# Nanobody design against an ABM domain-containing protein

The target is an ABM domain-containing protein from Chloroflexota.

Target sequence: MIAVIVKFQVKDEVKKQLANVDVARKHIQKVVEGCRNIPGLREKFFIMDPETYAQGAMLIWESREQFEEYMKSEEYQETVLDICEGDPSVEVYVHTANLIDGVLI

Starting nanobody: QVQLVESGGGLVQAGGSLRLSCAASGSTISTYTMGWYRQAPGKERELVAAINTDGSTDYADSVKGRFTISRDNAKNTVYLQMNSLKPEDTAVYYCNFFFFDPRYIFFNYEDYWGKGTPVTVSS

All structures and effects on binding are computed rather than measured, and may be mistaken.

## CDR3 and its base

The first variant makes Asn96Leu and Phe98Leu in the binder's CDR3 (numbered sequentially along the chain). The starting design, which is the initial reference, has no reliable pose, so the contacts of its residues are unknown. The variant ranks worse. It cannot be placed reliably either, so no contact explains the result.

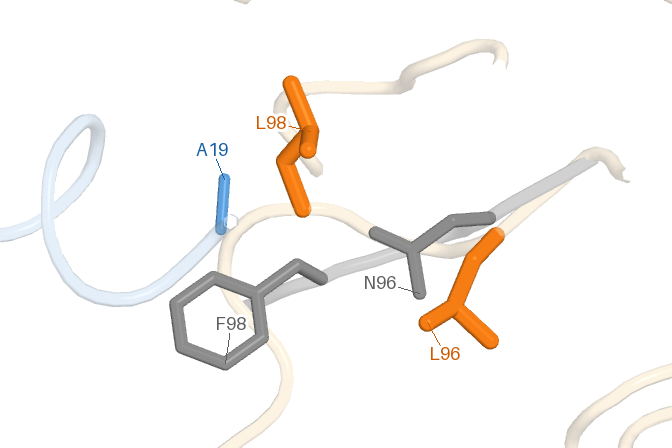
Asn96Leu and Phe98Leu near target Ala19, with the old binder laid onto the new pose, old side chains gray, new ones orange and target residues blue. Here and below, any dashes link polar atoms that lie close in one sampled model; the description keeps to bonds found in a majority of the models.

Phe98Ile and Ile105Leu remove an aromatic ring and move an aliphatic branch. The pair is computed to be unfavorable. The pose stays uncertain, and the two effects cannot be separated.

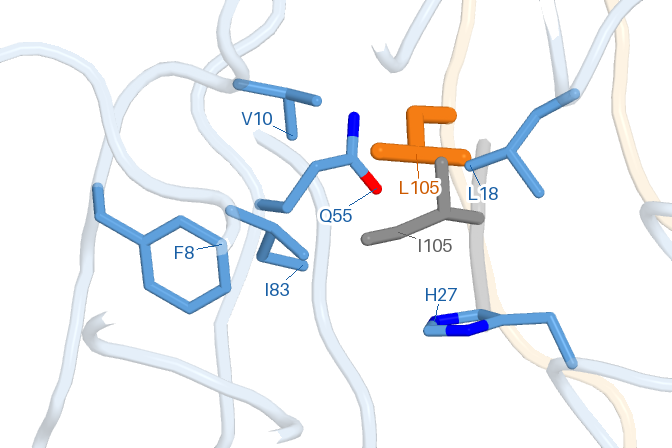
Ile105Leu among target Phe8, Val10, Leu18, His27, Gln55 and Ile83.

Phe100Trp and Asp111Glu enlarge an aromatic and an acidic side chain. This variant is predicted to bind more weakly. Both edits preserve the chemical class, and there is no dependable pose to show whether size is the problem.

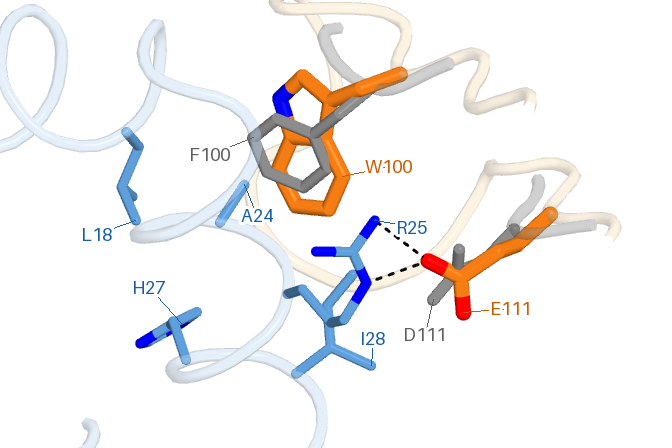
Phe100Trp and Asp111Glu with target Leu18, Ala24, Arg25, His27 and Ile28.

Pro102Glu and Phe107Glu put negative charges at two nonpolar positions. The variant comes out behind in the prediction. Lost hydrophobic surface could be responsible, though the placement is too uncertain to tell.

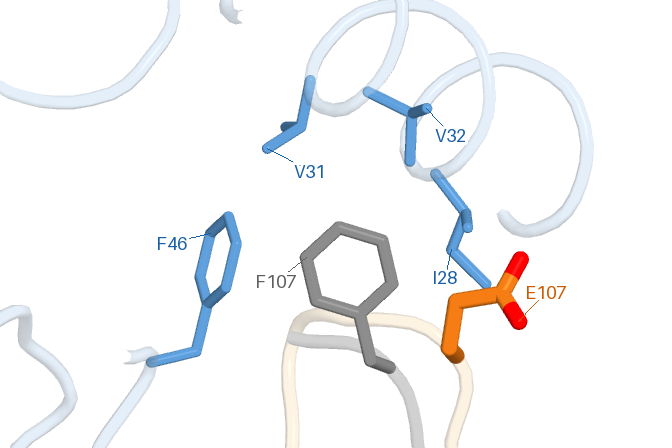
Phe107Glu beside target Ile28, Val31, Val32 and Phe46.

Asn96Ser and Pro102Thr introduce small hydroxyl side chains. Together they rank worse than the reference. Removing proline may loosen the loop, but no trustworthy contacts are available to support this.

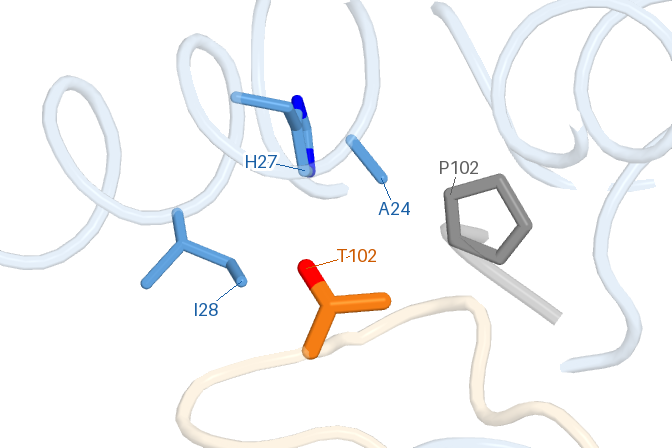
Pro102Thr near target Ala24, His27 and Ile28, with the old binder laid onto the new pose.

## The aromatic positions of CDR3

Tyr109Phe removes a hydroxyl, and Asp111Thr removes a charge. Predicted binding is weaker. The binding mode remains unresolved, leaving the cause open.

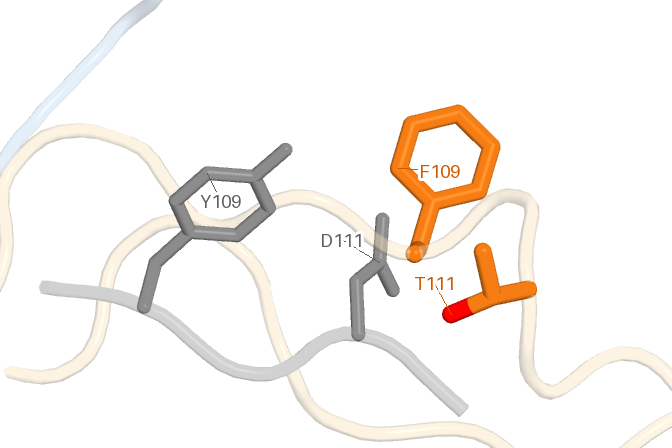
Tyr109Phe and Asp111Thr, with the old binder laid onto the new pose and no target residue close enough to draw.

Phe98Val and Ile105Val shrink two hydrophobic side chains. The combination is computed to be unfavorable. Valines offer less surface to bury, although no firm pose ties that to the outcome.

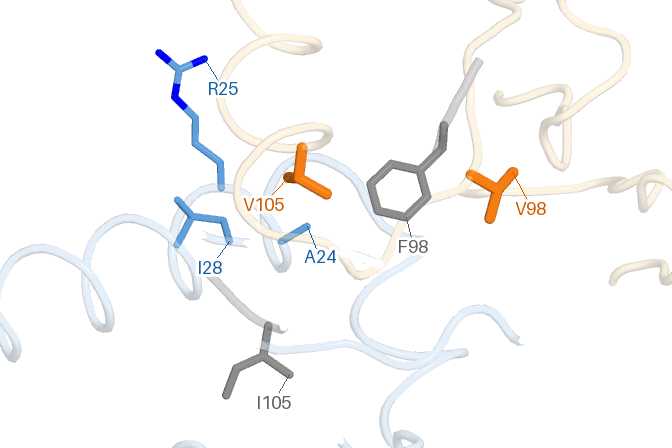
Phe98Val and Ile105Val near target Ala24, Arg25 and Ile28, with the old binder laid onto the new pose.

Phe100Pro replaces an aromatic residue with one that restricts the backbone, and Ile105Leu accompanies it. This variant is predicted to bind far more tightly and becomes the reference, carrying both edits forward. The pose is now well defined: binder Leu105 rests against target Leu18, His27 and Ile28, while binder Pro100 makes no lasting target contact. Proline may shape the loop so that leucine can reach this largely nonpolar patch. Ile105Leu also appeared in a losing pair with Phe98Ile, so leucine does not guarantee a gain, and neither edit can take sole credit.

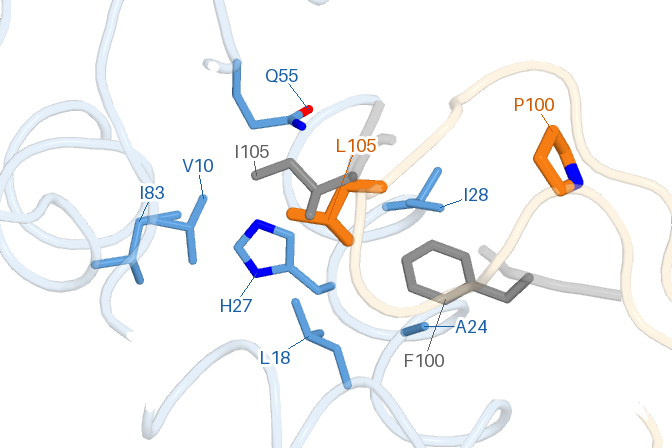
Phe100Pro and Ile105Leu with target residues including Leu18, Ala24, His27 and Ile28.

Phe106Ile changes a ring that lies against target Met48, and Tyr109Met changes one against target Arg25 and Ile28. The variant ranks far worse. Binder Met109 keeps the same partners, but Ile106 only grazes target Ile28 and Met48. Binder Pro102 loses target Val21 and binder Leu105 loses target Ile28, although binder Asp58 gains target Lys16. Looser packing across the loop is a plausible cause.

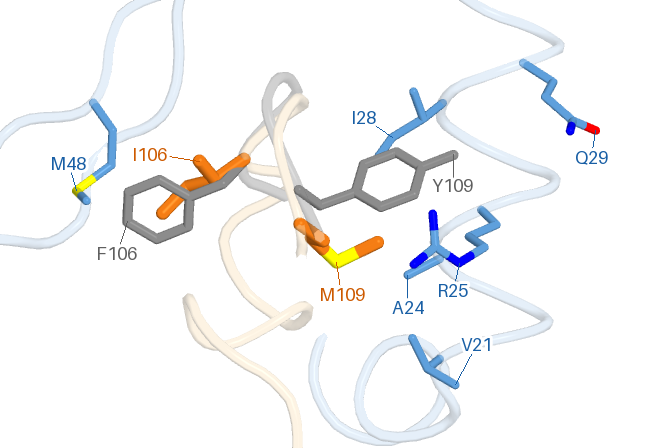
Phe106Ile and Tyr109Met with target residues including Val21, Arg25, Ile28 and Met48.

Phe98Thr replaces a ring touching target Val21, while Pro100Tyr replaces a residue with no stable partner. The pair comes out far behind in the prediction. Binder Thr98 still touches target Val21 and hydrogen-bonds to Arg25, while binder Tyr100 meets target Ala24 and bonds to the Leu18 backbone. The pose shifts, however: binder Tyr37 leaves target Val21 for Asp22 and Arg25, and binder Arg45 loses its salt bridge to target Asp22. The new hydrogen bonds apparently do not repay the disruption of these framework contacts.

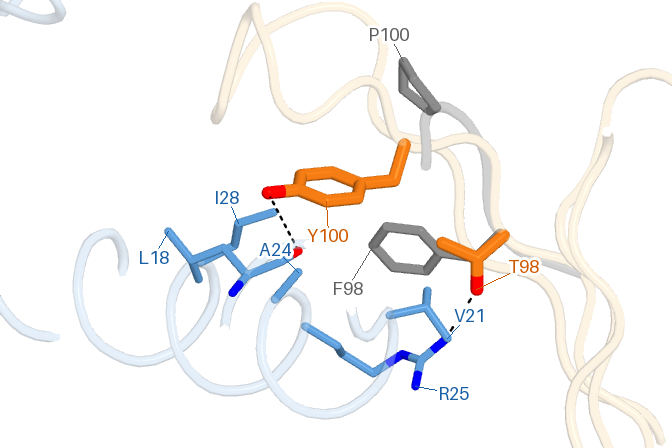
Phe98Thr and Pro100Tyr near target Leu18, Val21, Ala24 and Arg25, with the old binder laid onto the new pose.

## The loop against the target's strands

Pro100Tyr now accompanies Phe106Ile, changing the proline that lacks a steady contact and the ring on target Met48. Binding is predicted to be far weaker. The pose becomes unreliable, which would fit a structural role for proline, though either edit could contribute.

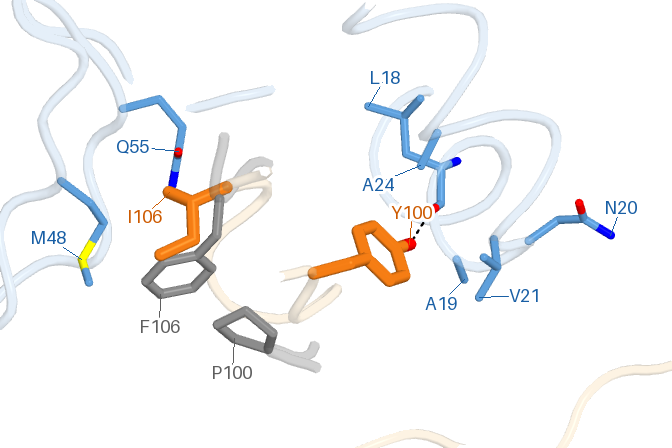
Pro100Tyr and Phe106Ile with target residues including Leu18, Val21, Ala24 and Met48.

Tyr104Arg replaces a residue that touches target Lys15 and Tyr53 and hydrogen-bonds through its backbone to target Gln55. Alongside it, Phe106Tyr adds a hydroxyl to the ring on target Met48. The result is computed to be highly unfavorable. No clear pose remains, and the added polarity may suit this surface poorly.

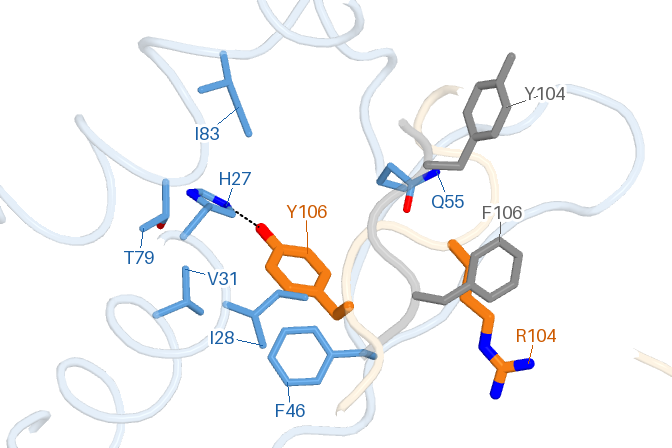
Tyr104Arg and Phe106Tyr with target residues including His27, Ile28, Phe46 and Gln55.

Phe106Ile and Phe107Val replace adjacent rings, the first on target Met48 and the second on target Ile28, Val31, Val32 and Phe46. The variant ranks better, and both edits join the reference. Binder Ile106 keeps its partner, and Val107 keeps all but target Val31. Binder Arg103 gains target Leu18, while binder Tyr104 trades target Lys15 for Met48. Smaller, branched side chains may let the loop settle more comfortably. Since Phe106Ile lost in its other pairings, the gain may depend on Phe107Val or on the combination.

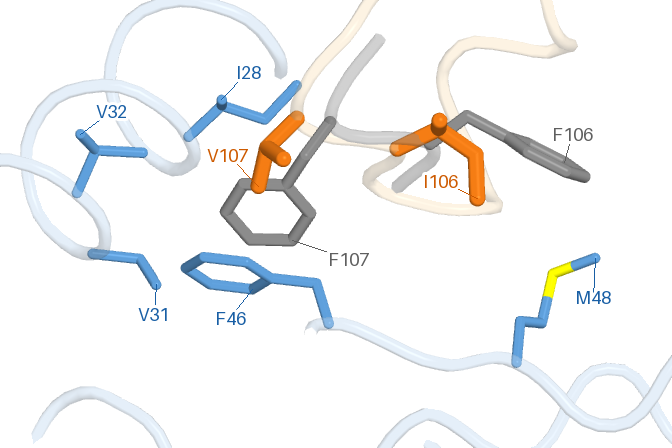
Phe106Ile and Phe107Val against target Ile28, Val31, Val32, Phe46 and Met48.

Pro102Gln alters a contact with target Val21, and Tyr104Trp enlarges the residue that meets target Met48, Tyr53 and Gln55. The variant falls far behind the new reference in the prediction. Its placement is uncertain, perhaps because the loop is more flexible or the larger ring does not fit.

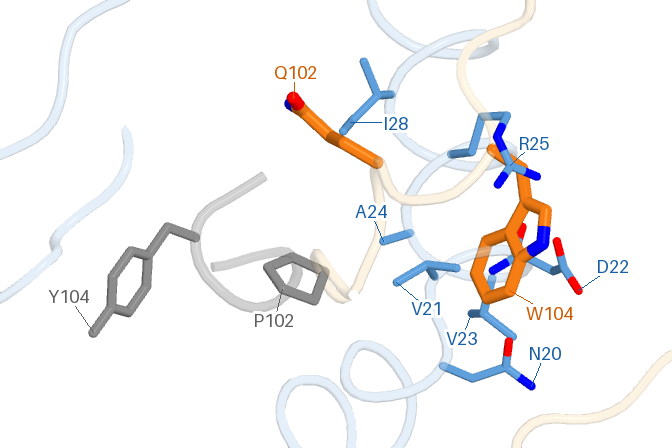
Pro102Gln and Tyr104Trp laid onto the earlier pose, near target residues including Val21, Ala24, Arg25 and Ile28.

## The helical surface around target Val21 and Arg25

Phe98Thr and Pro102Ser change two residues that both lie against target Val21. This variant is predicted to bind far more weakly. Its contacts cannot be assigned with confidence, but small polar side chains would probably cover valine's methyl groups less well.

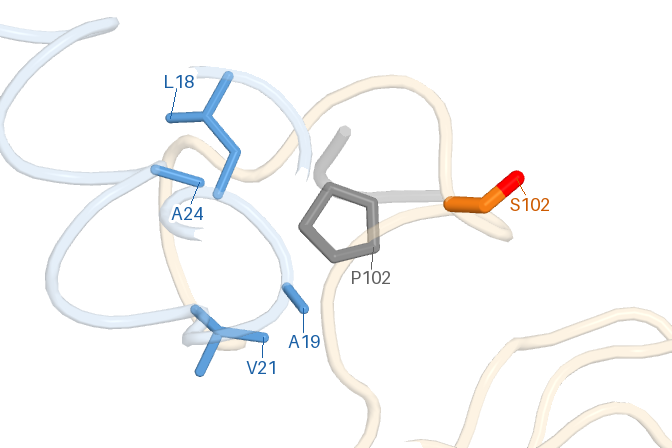
Pro102Ser laid onto the earlier pose, near target Leu18, Ala19, Val21 and Ala24.

Phe98Thr and Tyr109Met remove the ring on target Val21 and the ring on target Arg25 and Ile28. The pair ranks far worse. No dependable pose emerges, suggesting that one or both rings help seat the binder on the helix.

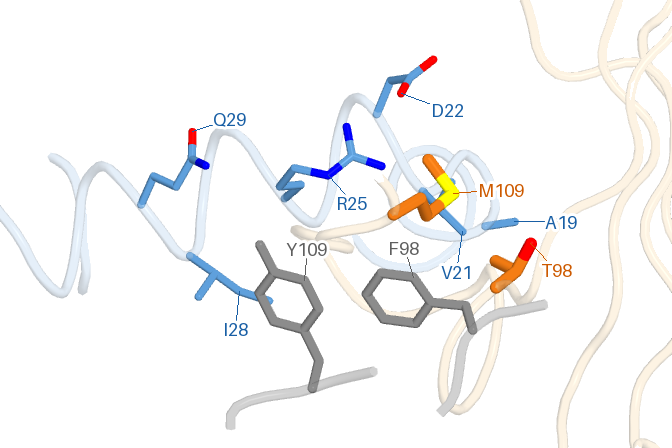
Phe98Thr and Tyr109Met laid onto the earlier pose, near target residues including Val21, Arg25 and Ile28.

Pro100Tyr and Tyr109Met change the proline without a steady partner and the tyrosine on target Arg25 and Ile28. The computed effect is strongly unfavorable. Binder Met109 retains those contacts and Tyr100 reaches target Ala24, but the pose moves. Binder Thr33 gains target Val21, while binder Tyr37 leaves it to hydrogen-bond with target Asp22 and Arg25, and the salt bridge from binder Arg45 breaks. The same framework losses followed Pro100Tyr with Phe98Thr, which points to the shared edit as a likely cause.

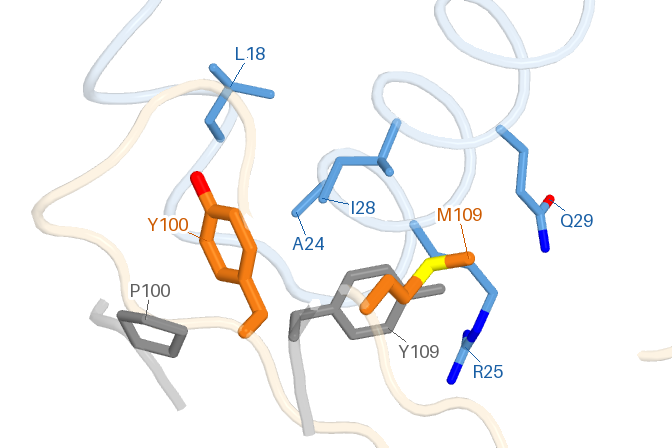
Pro100Tyr and Tyr109Met with target Leu18, Ala24, Arg25, Ile28 and Gln29.

## The interface as a whole

The best design carries Phe100Pro, Ile105Leu, Phe106Ile and Phe107Val. It ranks far better than the start, and its interface is predicted with confidence.

Final nanobody: QVQLVESGGGLVQAGGSLRLSCAASGSTISTYTMGWYRQAPGKERELVAAINTDGSTDYADSVKGRFTISRDNAKNTVYLQMNSLKPEDTAVYYCNFFFPDPRYLIVNYEDYWGKGTPVTVSS

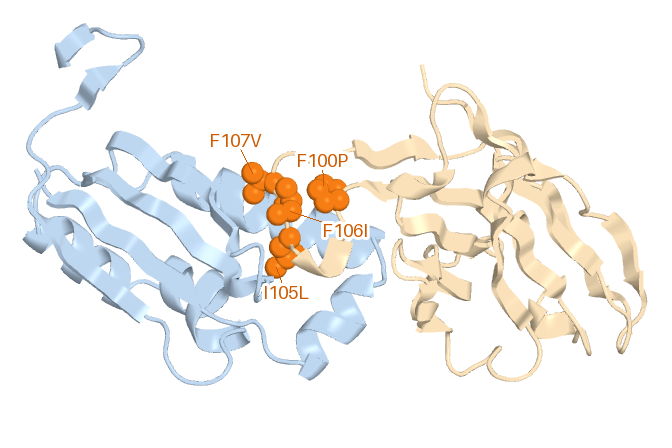
The final complex, with the target pale blue, the binder pale orange and side chains that differ from the start as orange spheres.

The predictions favor a largely hydrophobic CDR3 spanning the target's helices and strands. Aliphatic side chains suit its middle: binder Leu105 meets target Leu18, Ala24, His27 and Ile28, binder Ile106 meets target Met48, and binder Val107 meets target Ile28, Val32 and Phe46. Leu105 is favored together with Pro100, which probably shapes the loop, and Ile106 together with Val107. Tyrosines flank this stretch, with binder Tyr104 on target Met48 and Tyr53 and binder Tyr109 on target Arg25 and Ile28.

The favored pose also surrounds target Val21 with binder Tyr37, Asn96, Phe98, Pro102 and Trp113. Salt bridges lie beside it, from binder Arg45 to target Asp22 and from binder Asp111 to target Arg25.

In the binder, the predictions argue against tyrosine or tryptophan at 100, polar replacements at 102, smaller residues at 98, arginine or tryptophan at 104, and methionine at 109. Each caution rests on paired edits, so individual effects remain uncertain. They also favor keeping the framework seated on target Val21 and Asp22 over gaining hydrogen bonds in a shifted pose.